The starting design is a 65-residue minibinder whose β-strands lie against a proline-rich loop and neighboring strands of its target, a DUF4189 domain-containing protein from Gammaproteobacteria. All structures and binding changes described here are computational predictions, not observations.

Target sequence: MQCLPDDPQYNQSAPPRPTGEWIKTWGAIAGSNATGESGAVVGKFSESEAREAALRLCAEGAAKDCKVNLVYRNQCAAVVSSKTDSFFQGAESEEIALDLAMTNCEKLGSPCSVIYSACTDPVFRKY

Starting design: GIKLEDFEWEEIDKDAYATNYKGIMMALYKSKDGVYLVERPQNGEWWYAKNEEEALKIILKVLKL

A model of the two together, with the target as the first chain:
């Protein structure tokens, strides 16, 4: 492409779009150490909304000790677990979050598996 | 090769489309004069493209395809 200025990292305000804007969203992951139950959300418009929704999902069953393990915005997250430990990782891509979480889990020498991954994608809001 | 229609586009508004390829979002806006705006909504990077072929080149570069 031949354009001036056309540098992709050029710090410009968003181009004038006639119809809307992208709204960054929040996500959260909650879990129970006692029962292993969990709740995870994305697409929320505030940190508090994301935290509350994740806790509500975690507590839908028998869990009494749900807590938020990770809250994140405009990025991705992953959870990797062994039998005894869980690793919660945020990163700018799902792949990076998974790789970091898995690497950290594997340092303990126990078998690890992927439990969850997601991204808090922006949502287009029409004016 | 890969073509624009090979992506799963959602019409988000008139002449505005978005896709998500393996966690990377791309948006495409078509103007009346045939110029395209290409955007990565997650970080606000954007480009002009003179036509569809140039828009595709930008998308492929961002997606590392």
């Amino acid at each position: 492409m031949q354009c001036l200025p056309d540098d992709p990292q050029y710090n410009q305000s968003a181009p004038p779009r006639p119809t809307g804007e992208w709204i960054k969203t929040w996500g959260a992951i909650a879990g129970s150490n006692a029962t292993g139950e969990s709740g995870a959300v994305v697409g929320k418009f505030s940190e508090s909304e994301a935290r509350e929704a994740a806790l509500r999902l975690c507590a839908e069953g028998a869990a009494k000790d749900c807590k938020v393990n990770l809250v994140y915005r405009n990025q991705c997250a992953a959870v990797v677990s062994s039998k005894t430990d869980s690793f919660f990782q945020g990163a700018e891509s799902e792949e990076i979050a998974l790789d970091l979480a898995m690497t950290n889990c594997e340092k303990l020498g126990s078998p690890c598996s992927v439990i969850y991954s997601a991204c808090t994608d922006p949502v287009f809001r029409k004016y | 090769g890969i073509k624009l229609e090979d992506f799963e586009w959602e019409e988000i508004d008139k002449d505005a489309y978005a896709t998500n390829y393996k966690g990377i979002m791309m948006a495409l806006y078509k103007s009346k004069d045939g110029v395209y705006l290409v955007e990565r909504p997650q970080n606000g990077e954007w480009w002009y493209a003179k036509n569809e072929e140039e828009a595709l080149k930008i998308i492929l570069k961002v997606l590392k395809l």

Binder I12, A18, M25 and P41 gather around target W22, to which binder Y29 and E39 form hydrogen bonds. Salt bridges join binder D13 to target K126 and binder E39 to target R17, while binder N20 and Q42 hydrogen-bond to target D121. Below, residues belong to the binder unless marked as the target's. Each design is made from, and compared with, the best design so far.

Y17W+W46Q outperforms the starting design in silico. Position 17, on strand 2, has no stable target contact with either side chain. On strand 5, W46 rested against target P15, whereas the smaller, polar Q46 only grazes target P18. The binder shifts, bringing Y29 against target P16 and P18 and S31 against target P16, while the salt bridge from E39 to target R17 is lost. A closer fit to the prolines may explain the gain, though neither mutation can be credited alone. Both are carried forward.

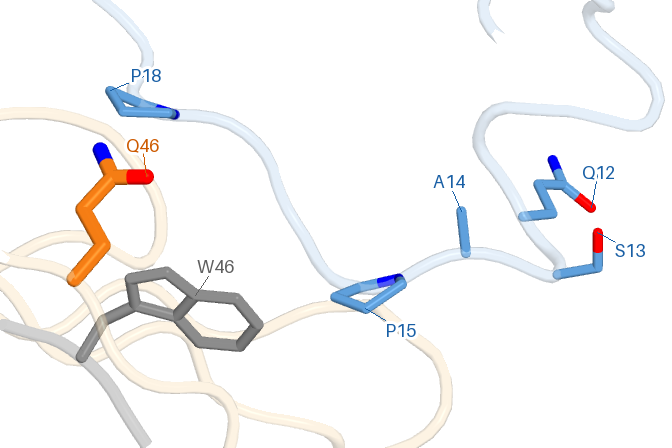
W46Q near target P15 and P18, with the old side chain gray, the new one orange and target residues blue. Only one of the repeated predictions is pictured each time, with dashes for its possible hydrogen bonds; the text counts only contacts that most of the models share.

I12W+D13W is far inferior by the score. On strand 1, W12 meets target W22 and F124 as isoleucine did. W13 lies against target P18, F124 and K126, but gives up the aspartate's hydrogen bond to target T19 and salt bridge with target K126. Added aromatic surface apparently does not replace these polar pairings. The design is set aside.

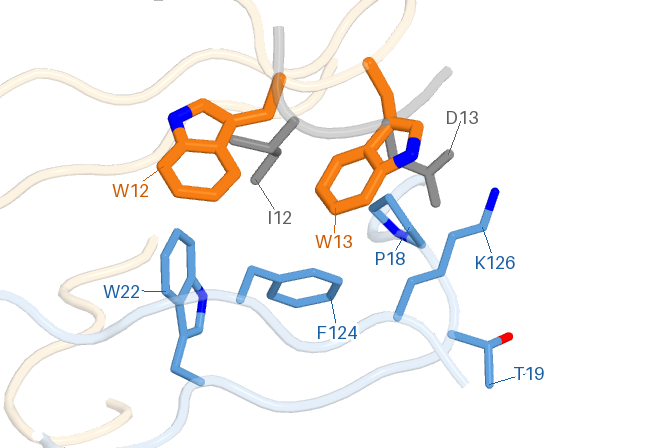
D13W and I12W with target P18, T19, W22, F124 and K126.

K30E+L37Q is expected to reduce affinity sharply and is dropped. Position 30, on strand 3, only brushes target P16 with either charge. L37, on strand 4, spanned target P16, R17 and P18, but Q37 retains only P16, and Q42 loses its backbone hydrogen bond to target N74. A polar amide probably suits the nonpolar proline rings less well than leucine.

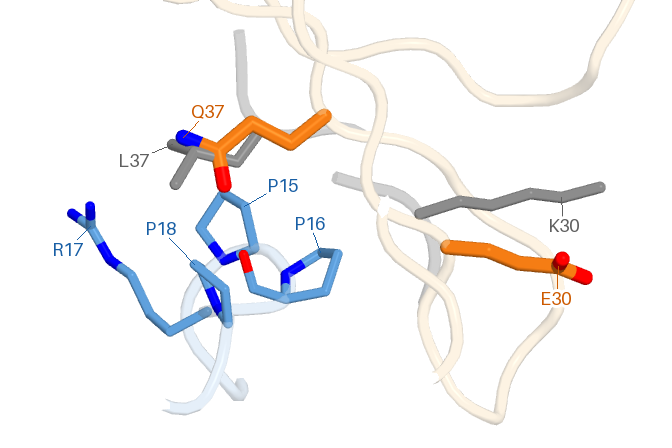
L37Q and K30E beside target P15 to P18.

S31T+P41V greatly underperforms in silico and is not kept. T31, on strand 3, loosens the contact that serine made with target P16. In its loop, V41 preserves the proline's contact with target W22 and adds target P122, but the binder shifts and L37 leaves target P18. Branching at 31 or the loss of proline's rigidity at 41 could be responsible.

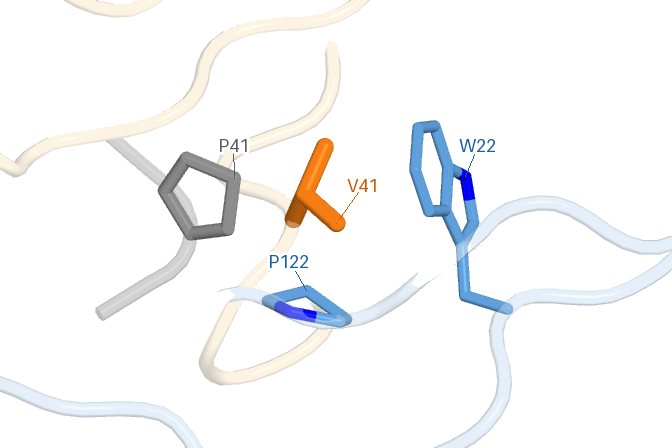
P41V beside target W22 and P122.

D13S+A27E is much less likely to bind, by the model, and is discarded. The complex cannot be placed reliably, so its new contacts are unknown. Serine cannot reproduce the salt bridge from D13 to target K126, and glutamate adds bulk and charge on strand 3 where A27 just reached target W22. Either could be costly.

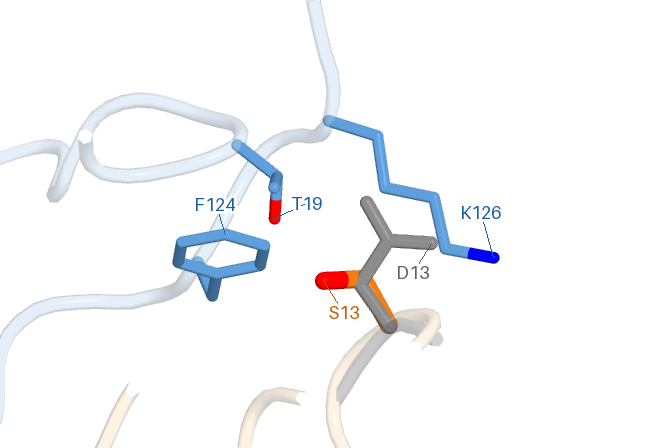
D13S near target T19, F124 and K126, with the variant laid onto the earlier design's pose.

M25Y+D33Y is expected to hurt severely and is not retained. The binder adopts a different pose. M25, on strand 3, nestled against target W22, D121 and P122, whereas Y25 finds no lasting partner. Loop residue 33 moves from the fringe of target S13 to rest on target D99. Flexible methionine may fit a space that a rigid ring cannot.

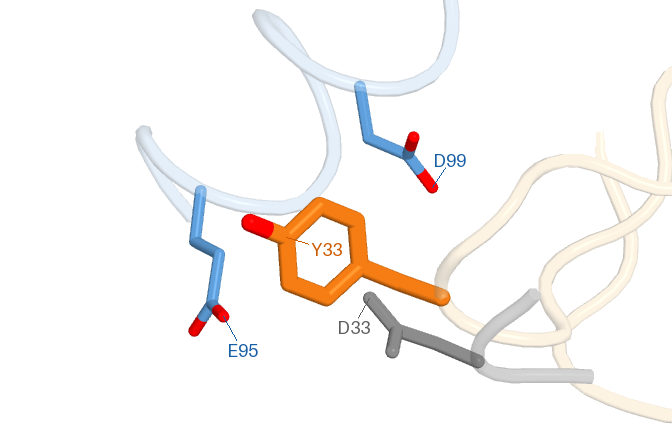
D33Y with target E95 and D99, with the old binder laid onto the new pose.

D33S+E39H is inferior by the score and is dropped. S33 loses the aspartate's faint contact with target S13. On strand 4, H39 merely skims target P18 and W22, without the hydrogen bond that E39 made to the latter. Y48 replaces Y29 against target P16. The lost bond is a plausible cause, since a carboxylate is a good acceptor for tryptophan's indole NH.

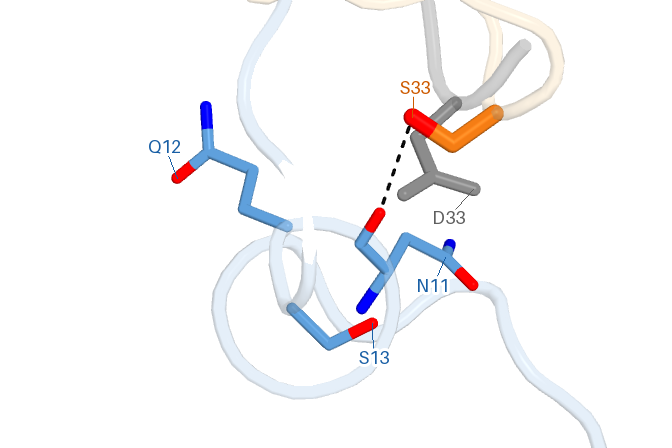
D33S near target N11, Q12 and S13.

A27R+E39K is expected to reduce affinity greatly and is set aside. No dependable pose emerges. Lysine cannot accept the hydrogen bond that E39 took from target W22, and arginine needs far more room than A27 occupied beside that ring. Both also bring positive charge toward a site containing target R17, which may add to the penalty.

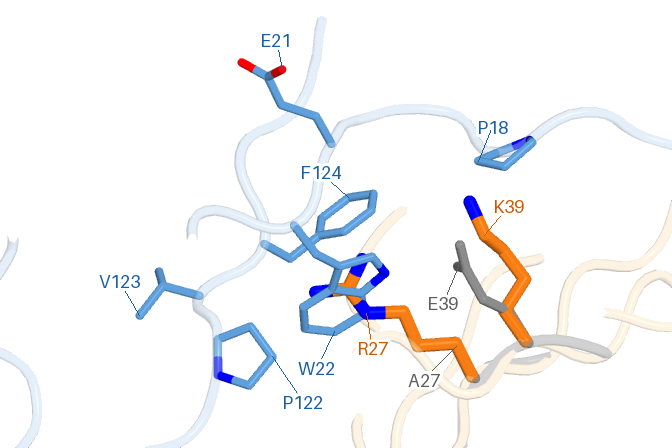
E39K and A27R near target P18, W22 and F124, with the variant laid onto the earlier design's pose.

Y29D+K30G underperforms by a wide margin in silico and is not kept. Y29, on strand 3, contacted target P16, P18 and F124 and hydrogen-bonded to target W22. D29 trades all this for a salt bridge with target R17, while G30 loses the lysine's marginal contact. The binder shifts, and S31 and L37 leave target P16. The ion pair seems a poor substitute for the ring, and glycine may also weaken the strand.

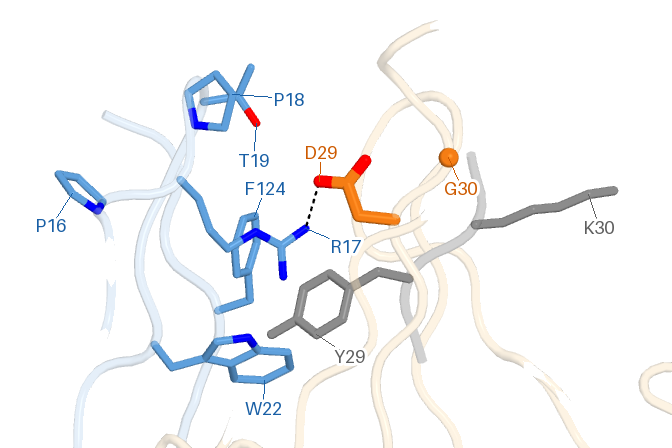
Y29D and K30G with target P16 to T19, W22 and F124.

V35S+Q42N is expected to enhance affinity. On strand 4, V35 lay against target P15 and P16, whereas S35 only grazes P16. Loop residue N42 gives up the glutamine's contact with target P122, but keeps its backbone hydrogen bond to target N74 and adds a bond to that residue's backbone. Elsewhere, K22 forms a backbone-to-backbone hydrogen bond with target E94, S31 bonds to the backbone of target A14, and Y29 exchanges target P16 for R17. The added hydrogen bonds may outweigh the lost nonpolar contact. The pair is carried forward, joining Y17W+W46Q in the best design so far.

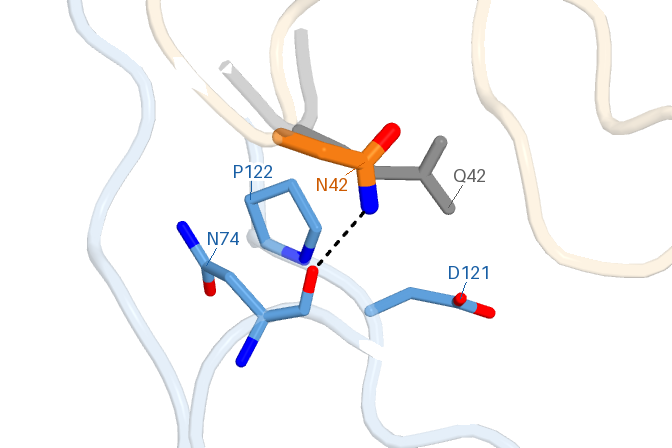
Q42N with target N74, D121 and P122.

N20Y+S31V is far less likely to bind, by the model, and is discarded. Its placement is too uncertain to assign contacts. N20, on strand 2, hydrogen-bonded to target D121, and tyrosine is probably too large to do so from the same position. Valine lacks the hydroxyl that S31 offered the backbone of target A14 and, like threonine earlier, is branched and may fit poorly beside target P16.

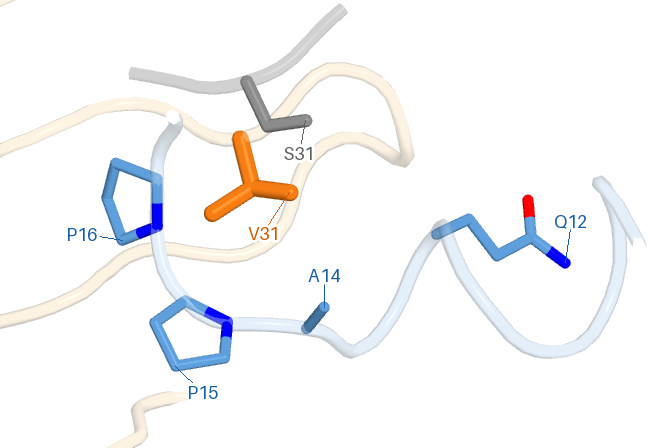
S31V near target A14, P15 and P16.

L37V+P41Y is expected to hurt badly and is dropped. Again the model settles on no reliable arrangement. Valine has less reach than the leucine that spanned target P16 to P18, and tyrosine puts a large ring where compact P41 met target W22. As with valine at 41, the loop also loses proline's conformational restraint.

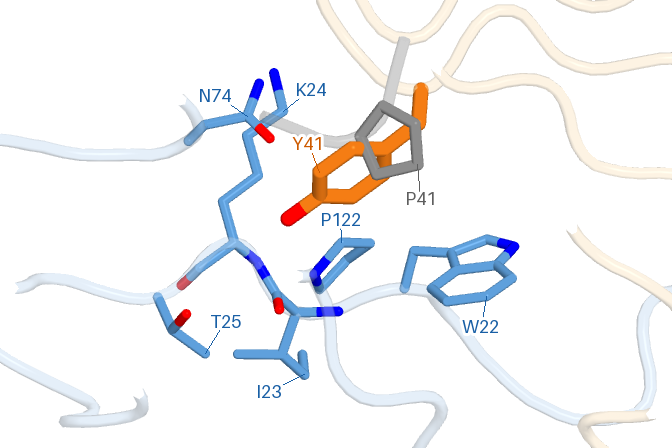
P41Y near target W22, N74 and P122.

L37A+Q46M is greatly inferior by the score and is not retained. M46 makes firmer contact with target P18 than glutamine did, but A37 reaches only target P16, letting go of R17 and P18. Y29 also parts from target F124. Methionine's extra contact does not appear to make up for the missing leucine.

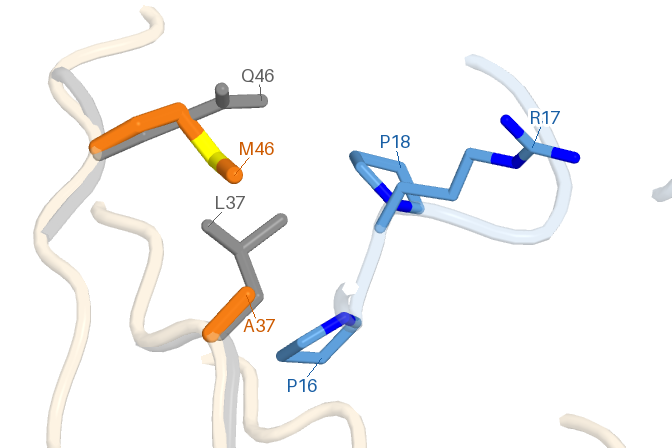
L37A and Q46M with target P16, R17 and P18.

K22A+R40Q is expected to reduce affinity and is set aside. In its loop, A22 loses the lysine's salt bridge with target E95 and the backbone hydrogen bond with target E94. On strand 4, Q40 loses the arginine's salt bridge with target E92. I24 also leaves target S93, and N42 loses its added bond to target N74. Positive charges probably help hold the binder against this acidic patch.

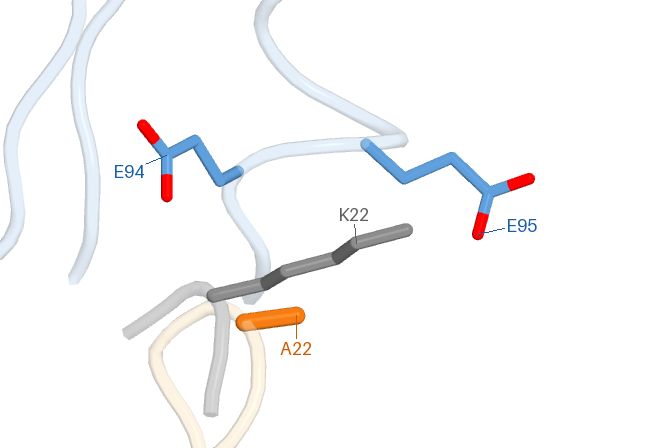
K22A beside target E94 and E95.

Y29W+K64H underperforms in silico and is not kept. W29 still meets target P18 and F124 and gains T19, but loses the contact with target R17 and the hydrogen bond to target W22. Near the C-terminus, H64 loses the lysine's slight contact with target E92. L37 and Y48 slip off target R17 and P16, respectively. Since aspartate at 29 also lost the W22 bond, tyrosine's pairing of ring and hydroxyl seems to matter.

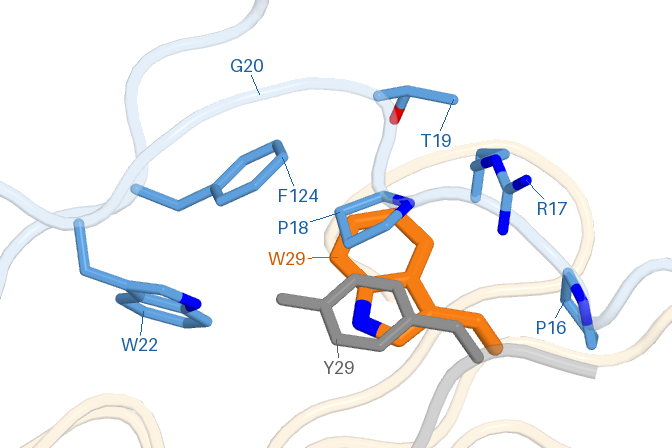
Y29W with target P16 to T19, W22 and F124.

S35P+L37A is much less likely to bind, by the model, and is dropped. P35 only brushes target S13 and P16, and proline may distort strand 4. A37 again keeps only target P16, while Y29 gains that proline but loses target R17 and F124. Every replacement of L37 accompanies a large predicted loss, which implicates the leucine, although none is tested alone.

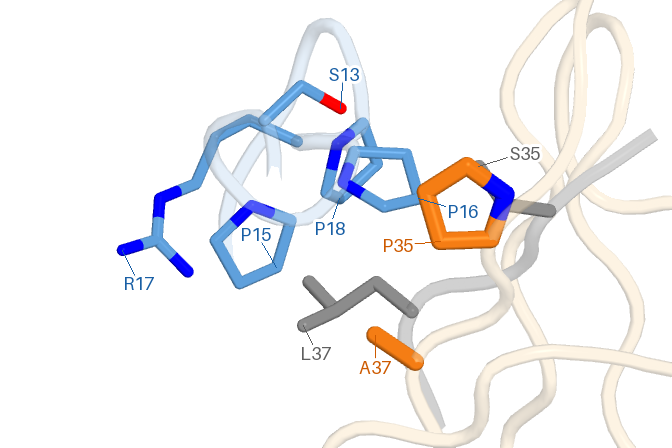
L37A and S35P with target S13 and P15 to P18.

The best design overall is Y17W+V35S+Q42N+W46Q. It is far superior to the starting design by the score, and its interface is predicted with confidence.

Final design: GIKLEDFEWEEIDKDAWATNYKGIMMALYKSKDGSYLVERPNNGEQWYAKNEEEALKIILKVLKL

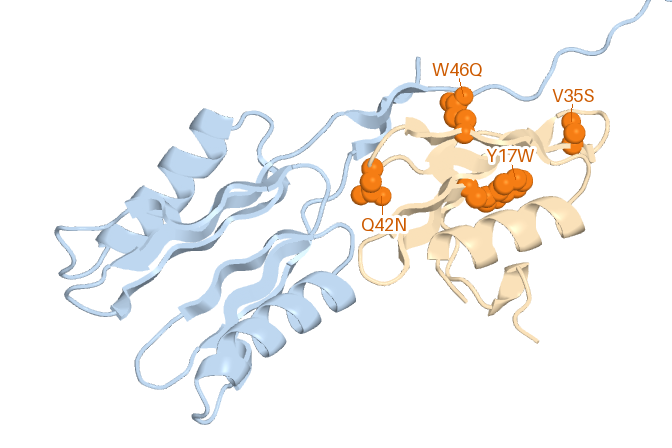
The whole final complex, with the target pale blue, the binder pale orange and side chains that differ from the start as orange spheres.

Because mutations come in pairs, individual preferences remain inferences. Around target W22, the predictions favor compact or flexible nonpolar side chains (I12, A18, M25, P41), with Y29 and E39 as hydrogen-bond partners. Along target P16 to P18, they favor leucine at 37, tyrosine at 29 and a small serine at 31. Polar anchors complete the interface: D13 near target T19 and K126, N20 at target D121, N42 at target N74, and basic K22 and R40 facing target E95 and E92.

The predictions disfavor shortening L37 or making it polar, branching at 31, replacing P41, and placing large or charged residues at 27. They also weigh against adding aromatic bulk at 13, 20 or 25, or giving up the hydrogen bonds to target W22.